Scientist: The target is the YfcL protein from Neptunomonas: MPKTNGDTLYNWLLQQELQGDDDRRFYSSYLLGHVSLALADTEELPEQFIERLNQGLNDAIPDDKLSEKDIEGIHALLAEGLK

The starting antibody Fv, with heavy (H:) and light (L:) chains each numbered sequentially, is: VH: EVQLVQSGPELKKPGASVKVSCKASGYTFTDDAMNWVRQAPGQGLEWMGWINTETGKPTYADDFKGRFVFSLDTSVSTAYLQISSLKAEDTAVYYCERVPRYPNWGQGTLVTVSS VL: DIQVTQSPSSLSASVGDRVTITCITSTDRPNSVNWYQQKPGKVPKLLISGVSRLQPGVPSRFSGSGSGTDFTLTISSLQPEDVATYYCLQPKKSADTFGQGTKVEIK

Backbone model:
């Protein structure tokens, strides 16, 4: 599935941000930041993109004052985009 | 439209107390946390801490453990900052900030502590 | 605790100049900063979260980069409306820390 490619996931999230309700727009915007960082960090080693993305999310989520609902929503949207 | 509307300016003497309110509208109050940030005249931003609006649990920066108390009234979507035993160095603008979704700032509440 | 140091403390630049503001953190955990803009007489505004994620409505001339303990806010072409003080903030569990600010002026 092209959704596991970092650029494909990025473009898919852009569509979710444009078309989504308030929660989906927030979750997609949150993920886009992390995807962008992971793409930049893995430009030379694209096969490491997913690992880098997950590392960035794991590092940031505890510190970003997210509710349990929002953490679940972010993870669900990411899982949807990686299918 | 999301708005955070803070209570008006306060002029206090040292030793008094003040309670600043921050009323939220335009979103589900318990969906997002509330930061409190201080800015003394001519100075930079200073994070004071935050309150979890789901649980009501406050977290304070080290310099704000003691005289500063965060609280909520979720029935009116309002966060509060109470400062007791006011000192001259508490003179500042106090901001509430909605985090992390579409961060919005209150307009600020000037608290002036003067003898 | 965490220290966050911005550089420079102030700068003057011409309209159209590229402006770079640096944020150095005392710890690389988290490996992330947010950037705020405060225009004179106005309330602060979040520009960038998560090192590089522009907030809605922020002009594309603003960008963020960096990792570890070194982070940068760049304005590719300074505009008159960009006169402000810029703050970086490192979020760390229960202890957010603002840098001291960088004042940007037009000369």
């Amino acid at each position: 599935m092209p959704k596991t490619n970092g650029d494909t996931l990025y473009n898919w999230l852009l569509q979710q941000e444009l078309q989504g309700d308030d929660d989906r727009r927030f979750y997609s915007s949150y993920l886009l930041g992390h995807v962008s960082l992971a793409l930049a960090d893995t430009e030379e080693l694209p096969e490491q993109f997913i690992e880098r993305l997950n590392q960035g999310l794991n590092d940031a989520i505890p510190d970003d004052k997210l509710s349990e609902k929002d953490i679940e929503g972010i993870h669900a949207l990411l899982a949807e985009g990686l299918k | 439209e999301v708005q955070l509307v803070q209570s008006g300016p306060e002029l206090k003497k040292p030793g008094a107390s003040v309670k600043v309110s921050c009323k939220a509208s335009g979103y589900t109050f318990t969906d997002d946390a509330m930061n409190w940030v201080r800015q003394a005249p001519g100075q930079g931003l200073e994070w004071m801490g935050w309150i979890n609006t789901e649980t009501g649990k406050p977290t304070y920066a080290d310099d704000f453990k003691g005289r500063f108390v965060f609280s909520l009234d979720t029935s009116v979507s309002t966060a509060y900052l109470q400062i007791s035993s006011l000192k001259a160095e508490d003179t500042a603008v106090y901001y509430c900030e909605r985090v992390p979704r579409y961060p919005n700032w209150g307009q600020g509440t000037l608290v002036t502590v003067s003898s | 605790d965490i220290q966050v140091t911005q550089s420079p403390s102030s700068l003057s630049a011409s309209v159209g100049d590229r402006v770079t503001i640096t944020c150095i953190t005392s710890t690389d955990r988290p490996n992330s900063v947010n950037w705020y803009q405060q225009k004179p007489g106005k309330v602060p505004k979040l520009l960038i979260s998560g090192v590089s994620r522009l907030q809605p409505g922020v002009p594309s001339r603003f960008s963020g980069s960096g990792s570890g303990t070194d982070f940068t806010l760049t304005i590719s072409s300074l505009q008159p409306e960009d006169v402000a003080t810029y703050y970086c903030l490192q979020p760390k569990k229960s202890a957010d820390t603002f840098g001291q600010g960088t004042k940007v002026e037009i000369k």

Colleague: All structures and outcomes here are computed, and none is confirmed by experiment.

Scientist: Which way does H:N35D/H:P100V move predicted binding?

Colleague: Downward. H:Asn35 in CDR-H1 grazes the target's Lys65, and H:Pro100 in CDR-H3 rests against its Phe26. The variant cannot be placed reliably, so the cause is unclear, and the starting design remains the working design.

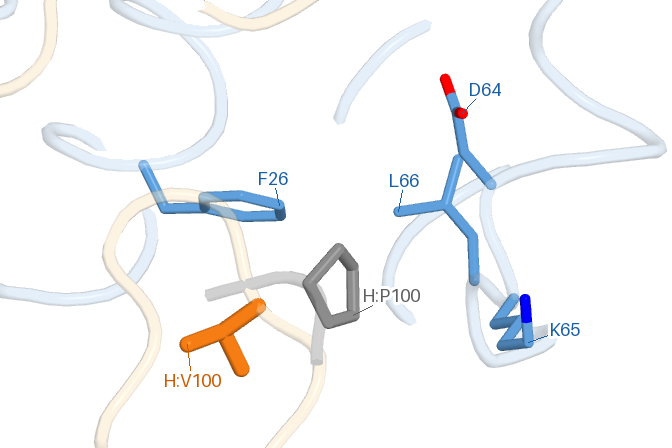
H:P100V overlaid on the earlier pose near Phe26 and Lys65, with the old side chain gray, the new orange and target residues blue. Dashes in these pictures mark polar contacts in a single prediction; a bond that most other predictions lack is treated as absent in the text.

Scientist: Does L:S52V improve predicted binding?

Colleague: Yes. This CDR-L2 serine has no stable contact, whereas valine reaches Leu37 on a target helix. Covering that hydrophobic side chain probably explains the gain, and this becomes the working design.

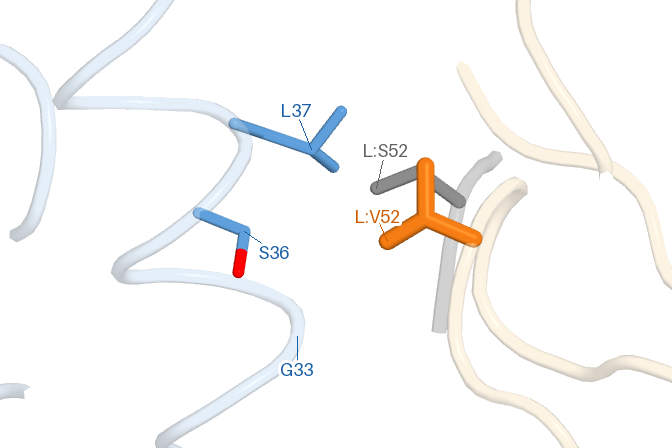
L:S52V beside the target's Gly33, Ser36 and Leu37.

Scientist: Might L:D28L/L:R29K/L:V33L make a weaker binder?

Colleague: It is predicted to be much stronger, and all three CDR-L1 mutations carry forward. L:Arg29 forms a salt bridge with the target's Asp59; lysine bridges both Asp59 and Asp63 and hydrogen-bonds to the Asp59 backbone. L:Leu28 only brushes Asp59, though it removes a negative charge near that acidic patch, and L:Leu33 makes no lasting contact. Nearby, L:Asn31 gains contacts with the target's His34 and Leu37. The credit cannot be divided.

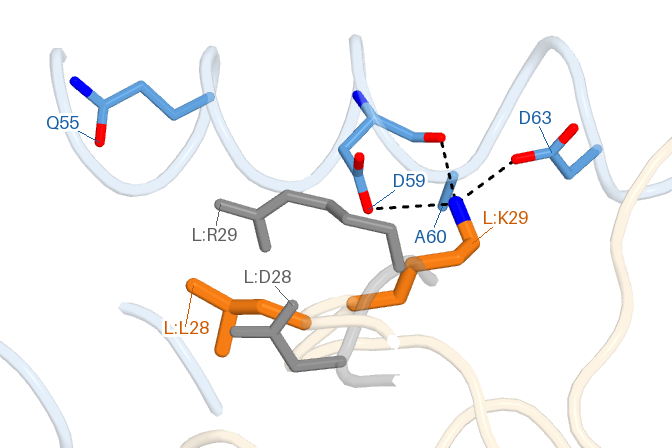
L:R29K and L:D28L near the target's Asp59 and Asp63.

Scientist: Is L:K29R/L:V51A better or worse than the working design?

Colleague: Much worse, by prediction. Arginine keeps the bridge to the target's Asp63 but loses Asp59, suggesting that charge alone is insufficient. In CDR-L2, alanine gives up the contact L:Val51 has with the target's Leu37. Either loss could matter.

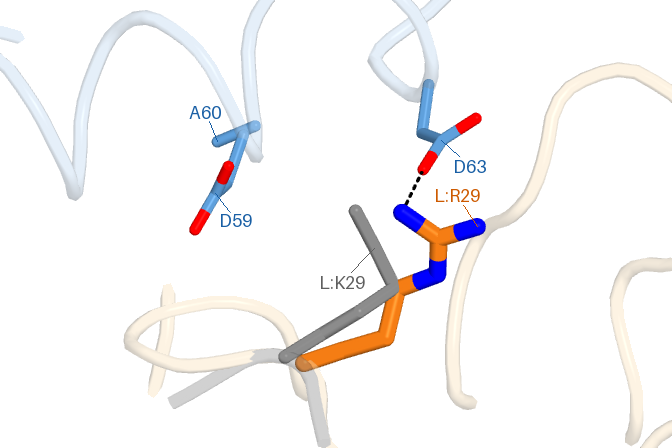
L:K29R with the target's Asp59, Ala60 and Asp63.

Scientist: In which direction does H:E54G/L:L28S take binding?

Colleague: The prediction goes down. H:Glu54 in CDR-H2 lies against the target's Ser67, a contact glycine loses. L:Ser28 no longer reaches the target's Asp59, and the bridge from L:Lys29 to Asp59 disappears too, so position 28 may help arrange its loop.

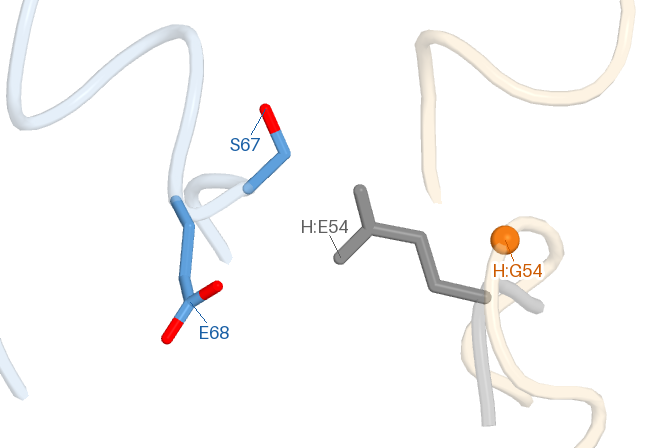
H:E54G near the target's Ser67 and Glu68.

Scientist: Is H:E54Q/L:S32A/L:R53Y expected to improve binding?

Colleague: No, it makes it far worse. H:Gln54 only skims the target's Ser67 and Glu68, and L:Ala32 loses serine's faint contact with Asp59 and Ala60. In CDR-L2, L:Arg53 lies over the target's Tyr30 and Gly33; tyrosine trades Tyr30 for Leu32 and a hydrogen bond to the Gly33 backbone. CDR-H3 also loses contacts with the target's Lys65 and Leu66, which may outweigh the additions.

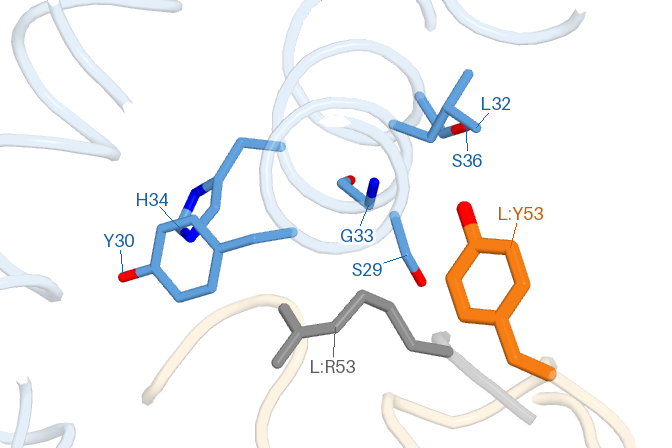
L:R53Y among the target's Tyr30, Leu32 and Gly33.

Scientist: Would L:S32R/L:P91R weaken binding?

Colleague: Yes, greatly, in the prediction. L:Ser32 and CDR-L3's L:Pro91 touch the target only lightly, while the arginines form salt bridges to its Asp63 and Asp64, respectively. But L:Arg91 sits near the target's positive Lys65, and L:Lys29 loses its hydrogen bond to the Asp59 backbone as L:Arg32 gains one. Repulsion and competition may cost more than the new bridges supply.

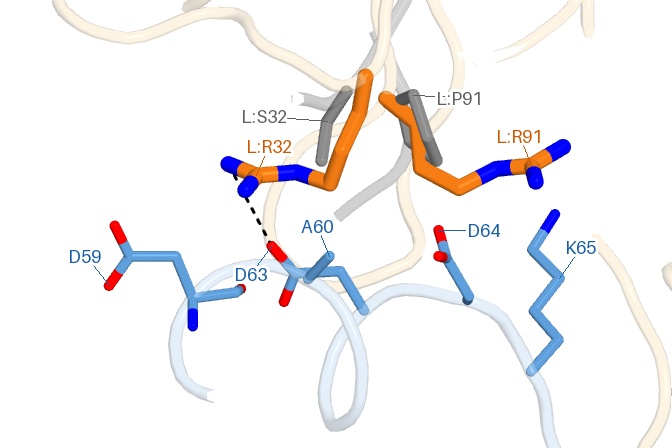
L:S32R and L:P91R around the target's Asp59, Asp63, Asp64 and Lys65.

Scientist: Tell me how H:R101F/L:D96T compares with the working design.

Colleague: Its modelled binding is far worse, with no dependable pose. H:Arg101 in CDR-H3 bridges the target's Asp23 and Asp70 and leans on Phe26, while L:Asp96 in CDR-L3 pairs with Lys65. Neither neutral replacement can form those salt bridges.

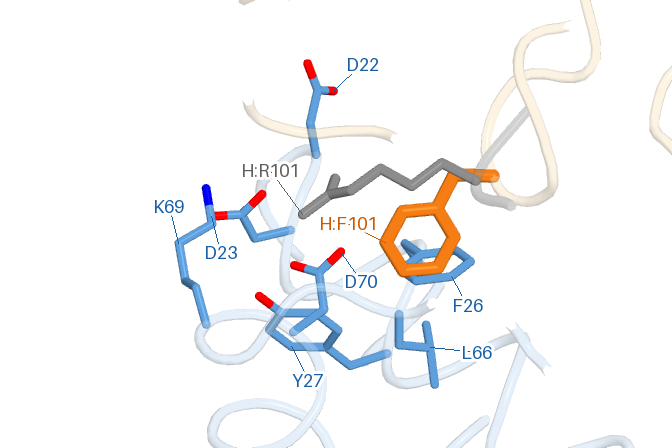
H:R101F overlaid on the earlier pose, near the target's Asp23, Phe26 and Asp70.

Scientist: Which way does binding go with H:R101N alone?

Colleague: Sharply downward in the prediction, and the pose is again uncertain. This isolates H:Arg101 as important. Asparagine is polar but short and uncharged, so it presumably cannot span the target's two aspartates.

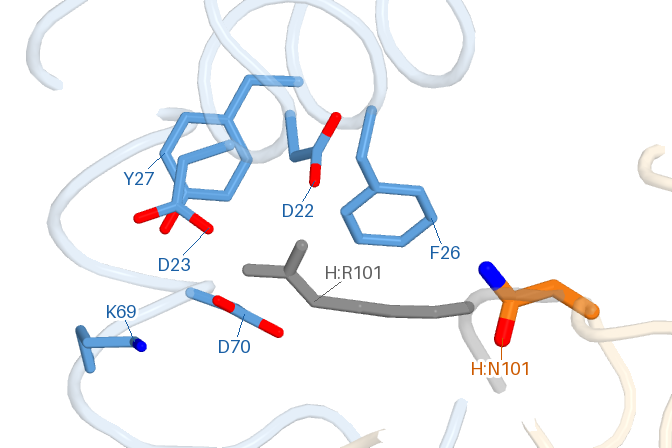
H:R101N overlaid on the earlier pose, with the target's Asp23, Phe26 and Asp70.

Scientist: Does H:D31W/H:R101K/L:D96L help?

Colleague: No, predicted binding is much worse, and no trustworthy pose emerges. H:Asp31 in CDR-H1 and L:Asp96 pair with the target's Lys69 and Lys65, which hydrophobic replacements cannot do. H:Lys101 keeps arginine's charge, but these accompanying mutations obscure whether lysine could serve.

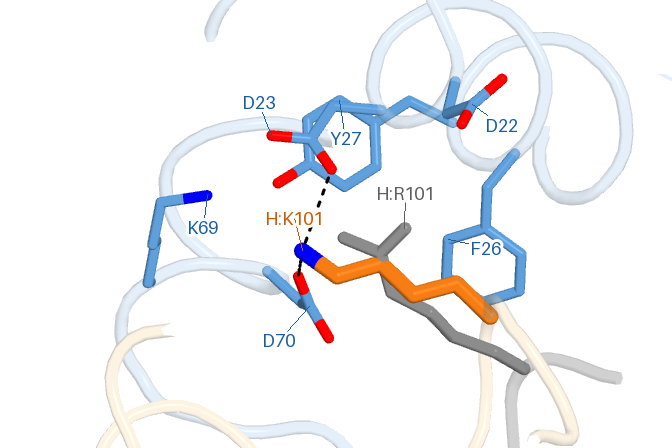
H:R101K near the target's Asp23, Phe26 and Asp70.

Scientist: I wonder whether H:E54I/L:V52L gives a weaker binder.

Colleague: Yes, a far weaker one is predicted. H:Ile54 has less contact with the target's Ser67 than glutamate does. L:Leu52 keeps the target's Leu37 but shifts from Gly33 to Ser36. Valine may fit the helix more closely, though these modest contact changes hardly explain so large a drop.

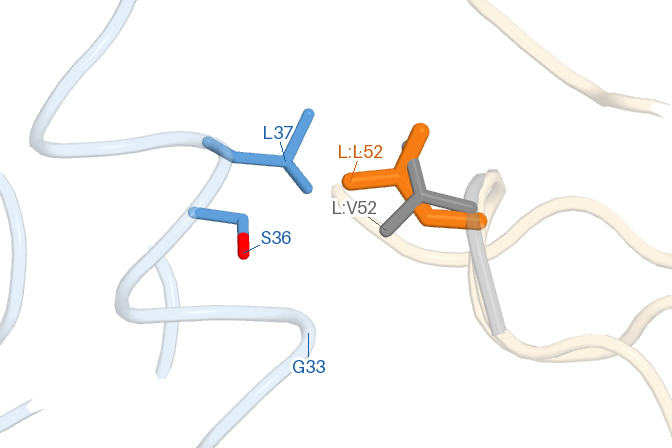
L:V52L against the target's Gly33, Ser36 and Leu37.

Scientist: Does L:N31I/L:S32L/L:D96R leave binding better or worse?

Colleague: Far worse as computed, and the binder's placement is unresolved. L:Asn31 hydrogen-bonds to the target's His34 and Arg52, which an isoleucine side chain cannot do. L:Leu32 adds bulk where serine just reaches the target, and L:Arg96 puts a positive charge where aspartate pairs with Lys65. Any of these could contribute.

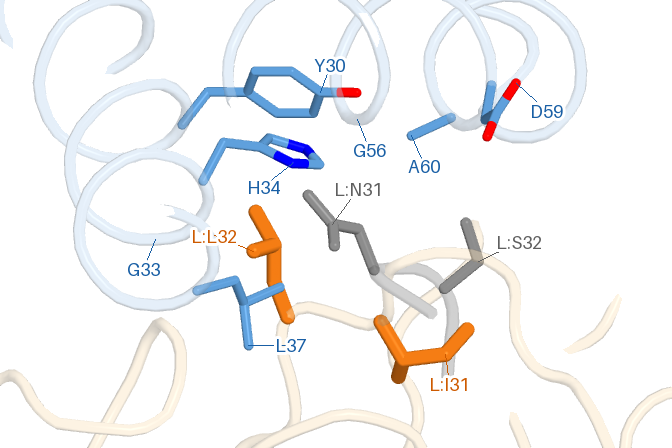
L:N31I and L:S32L near the target's His34, Leu37 and Asp59.

Scientist: What direction does H:Y102S/L:N31L/L:V52I take?

Colleague: Predicted binding falls steeply. L:Leu31 keeps asparagine's packing against the target's His34, Leu37 and Gly56 but loses both hydrogen bonds, suggesting that this site needs polarity. L:Ile52 retains valine's contacts, although L:Val51 loses Leu37. In CDR-H3, H:Ser102 drops tyrosine's glancing contacts with the target's Asp22, Arg25 and Phe26. No one mutation is isolated.

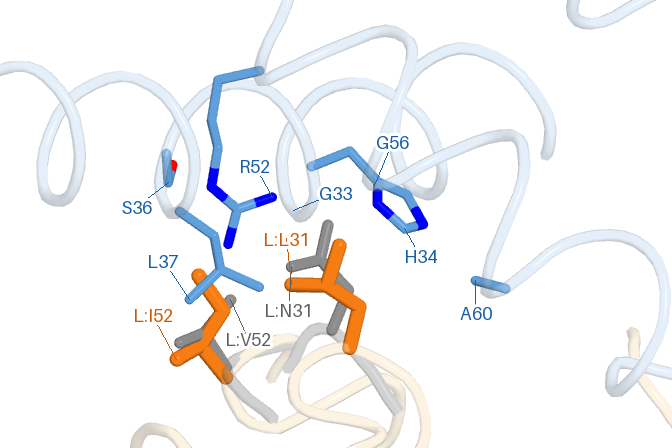
L:N31L and L:V52I beside the target's Gly33, His34, Leu37 and Arg52.

Scientist: Does L:K29R/L:N31L/L:S32G improve binding?

Colleague: No, the prediction is much worse. L:Arg29 bridges the target's Asp64 instead of Asp59 and Asp63, L:Leu31 again lacks the hydrogen bonds, and L:Gly32 loses serine's faint contacts. L:Val51 and L:Val52 each lose a contact too, so the light chain may sit differently.

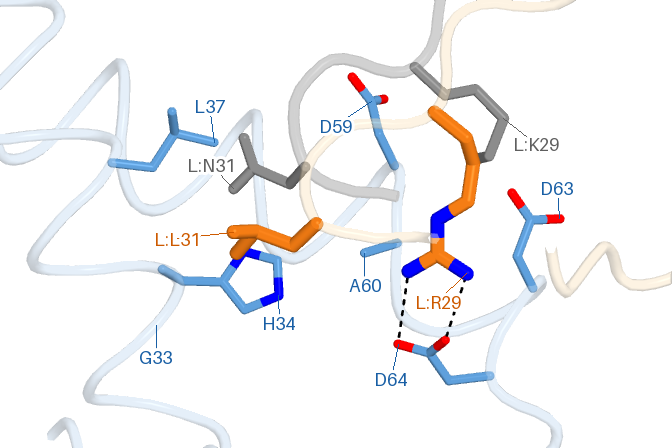
L:N31L and L:K29R with the target's His34, Leu37, Asp59 and Asp64.

Scientist: Could H:P100D/L:N31D weaken the binder?

Colleague: Yes, severely by prediction, leaving no reliable pose. H:Pro100 nestles against the target's Lys65 and Leu66, and aspartate would replace its rigid, nonpolar ring with a charge. L:Asp31 would add a charge where asparagine hydrogen-bonds to the target's His34 and Arg52. This pair alone cannot show which is responsible.

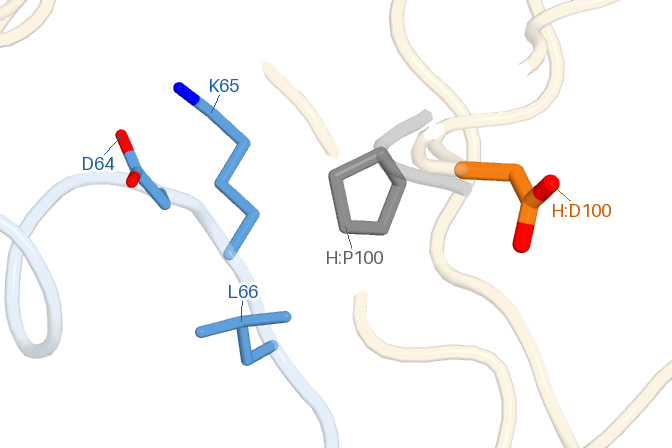
H:P100D overlaid on the earlier pose, by the target's Asp64, Lys65 and Leu66.

Scientist: Tell me whether L:L28Y/L:N31D is better or worse than the working design.

Colleague: Better, in the prediction, and both mutations carry forward. L:Asp31 keeps the packing and the hydrogen bond to the target's His34, while the hydrogen bond to Arg52 becomes a salt bridge. L:Tyr28, like leucine, only grazes the target's Asp59. The charge pairing is a plausible cause, though not isolated, and the result points to H:P100D as the previous design's likely problem.

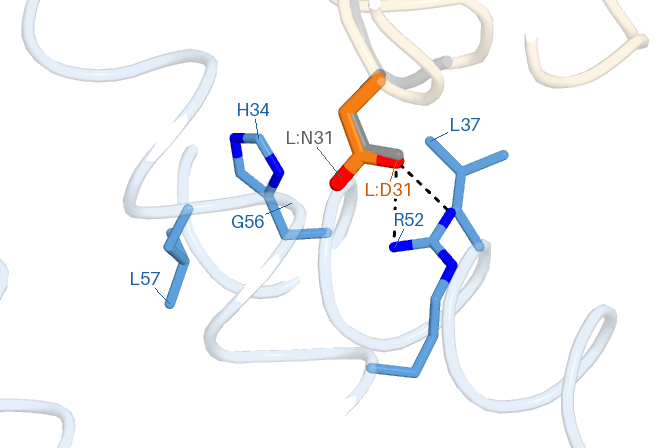
L:N31D among the target's His34, Leu37, Arg52 and Gly56.

Scientist: Which way does H:P100K/L:R53K/L:D96P shift binding?

Colleague: Far downward as modelled, with the pose in doubt. H:Lys100 would put a positive charge beside the target's Lys65, just as L:Pro96 removes that residue's acidic partner. L:Lys53 lacks the flat end of the arginine that lies over the target's Tyr30 and Gly33. Their separate effects are unknown.

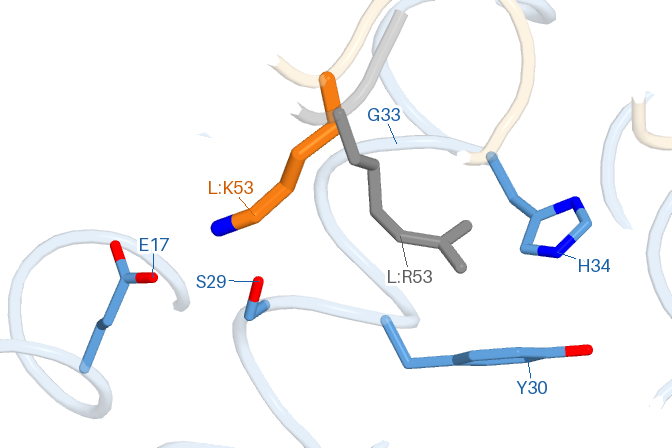
L:R53K overlaid on the earlier pose, near the target's Tyr30 and Gly33.

Scientist: Which design is best overall?

Colleague: The one carrying L:D28Y/L:R29K/L:N31D/L:V33L/L:S52V, which has a confidently modelled interface and far better predicted binding than the start: VH: EVQLVQSGPELKKPGASVKVSCKASGYTFTDDAMNWVRQAPGQGLEWMGWINTETGKPTYADDFKGRFVFSLDTSVSTAYLQISSLKAEDTAVYYCERVPRYPNWGQGTLVTVSS VL: DIQVTQSPSSLSASVGDRVTITCITSTYKPDSLNWYQQKPGKVPKLLISGVVRLQPGVPSRFSGSGSGTDFTLTISSLQPEDVATYYCLQPKKSADTFGQGTKVEIK

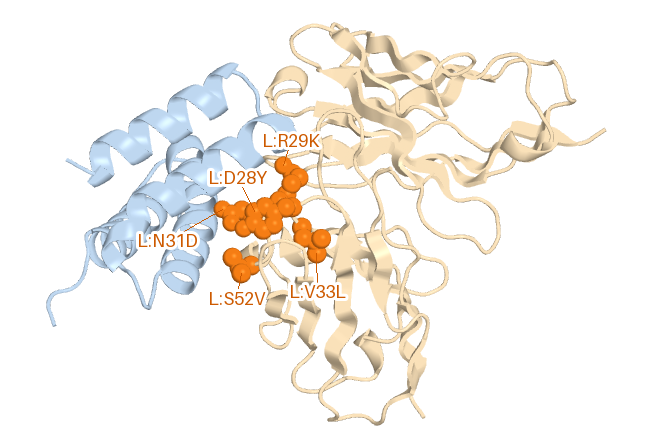
The final complex, with the target pale blue, the binder pale orange and side chains that differ from the start as orange spheres.

Scientist: What does this target want from a binder?

Colleague: The predictions favor charges matched to particular partners: H:Arg101 between the target's Asp23 and Asp70, L:Lys29 between Asp59 and Asp63, L:Asp96 at Lys65, and L:Asp31 at Arg52 and His34. They also favor compact hydrophobic side chains, L:Val51 and L:Val52, over the target's Leu37, with L:Arg53 against Tyr30. Along the target's loop, H:Trp50, H:Val99 and H:Pro100 surround Lys65, and H:Glu54 meets Ser67.

The clearest thing to avoid is losing H:Arg101. Evidence from combined mutations also argues against replacing H:Pro100 or L:Asp96, making L:31 hydrophobic, crowding extra arginines around the target's Asp63, or placing positive charge beside its Lys65.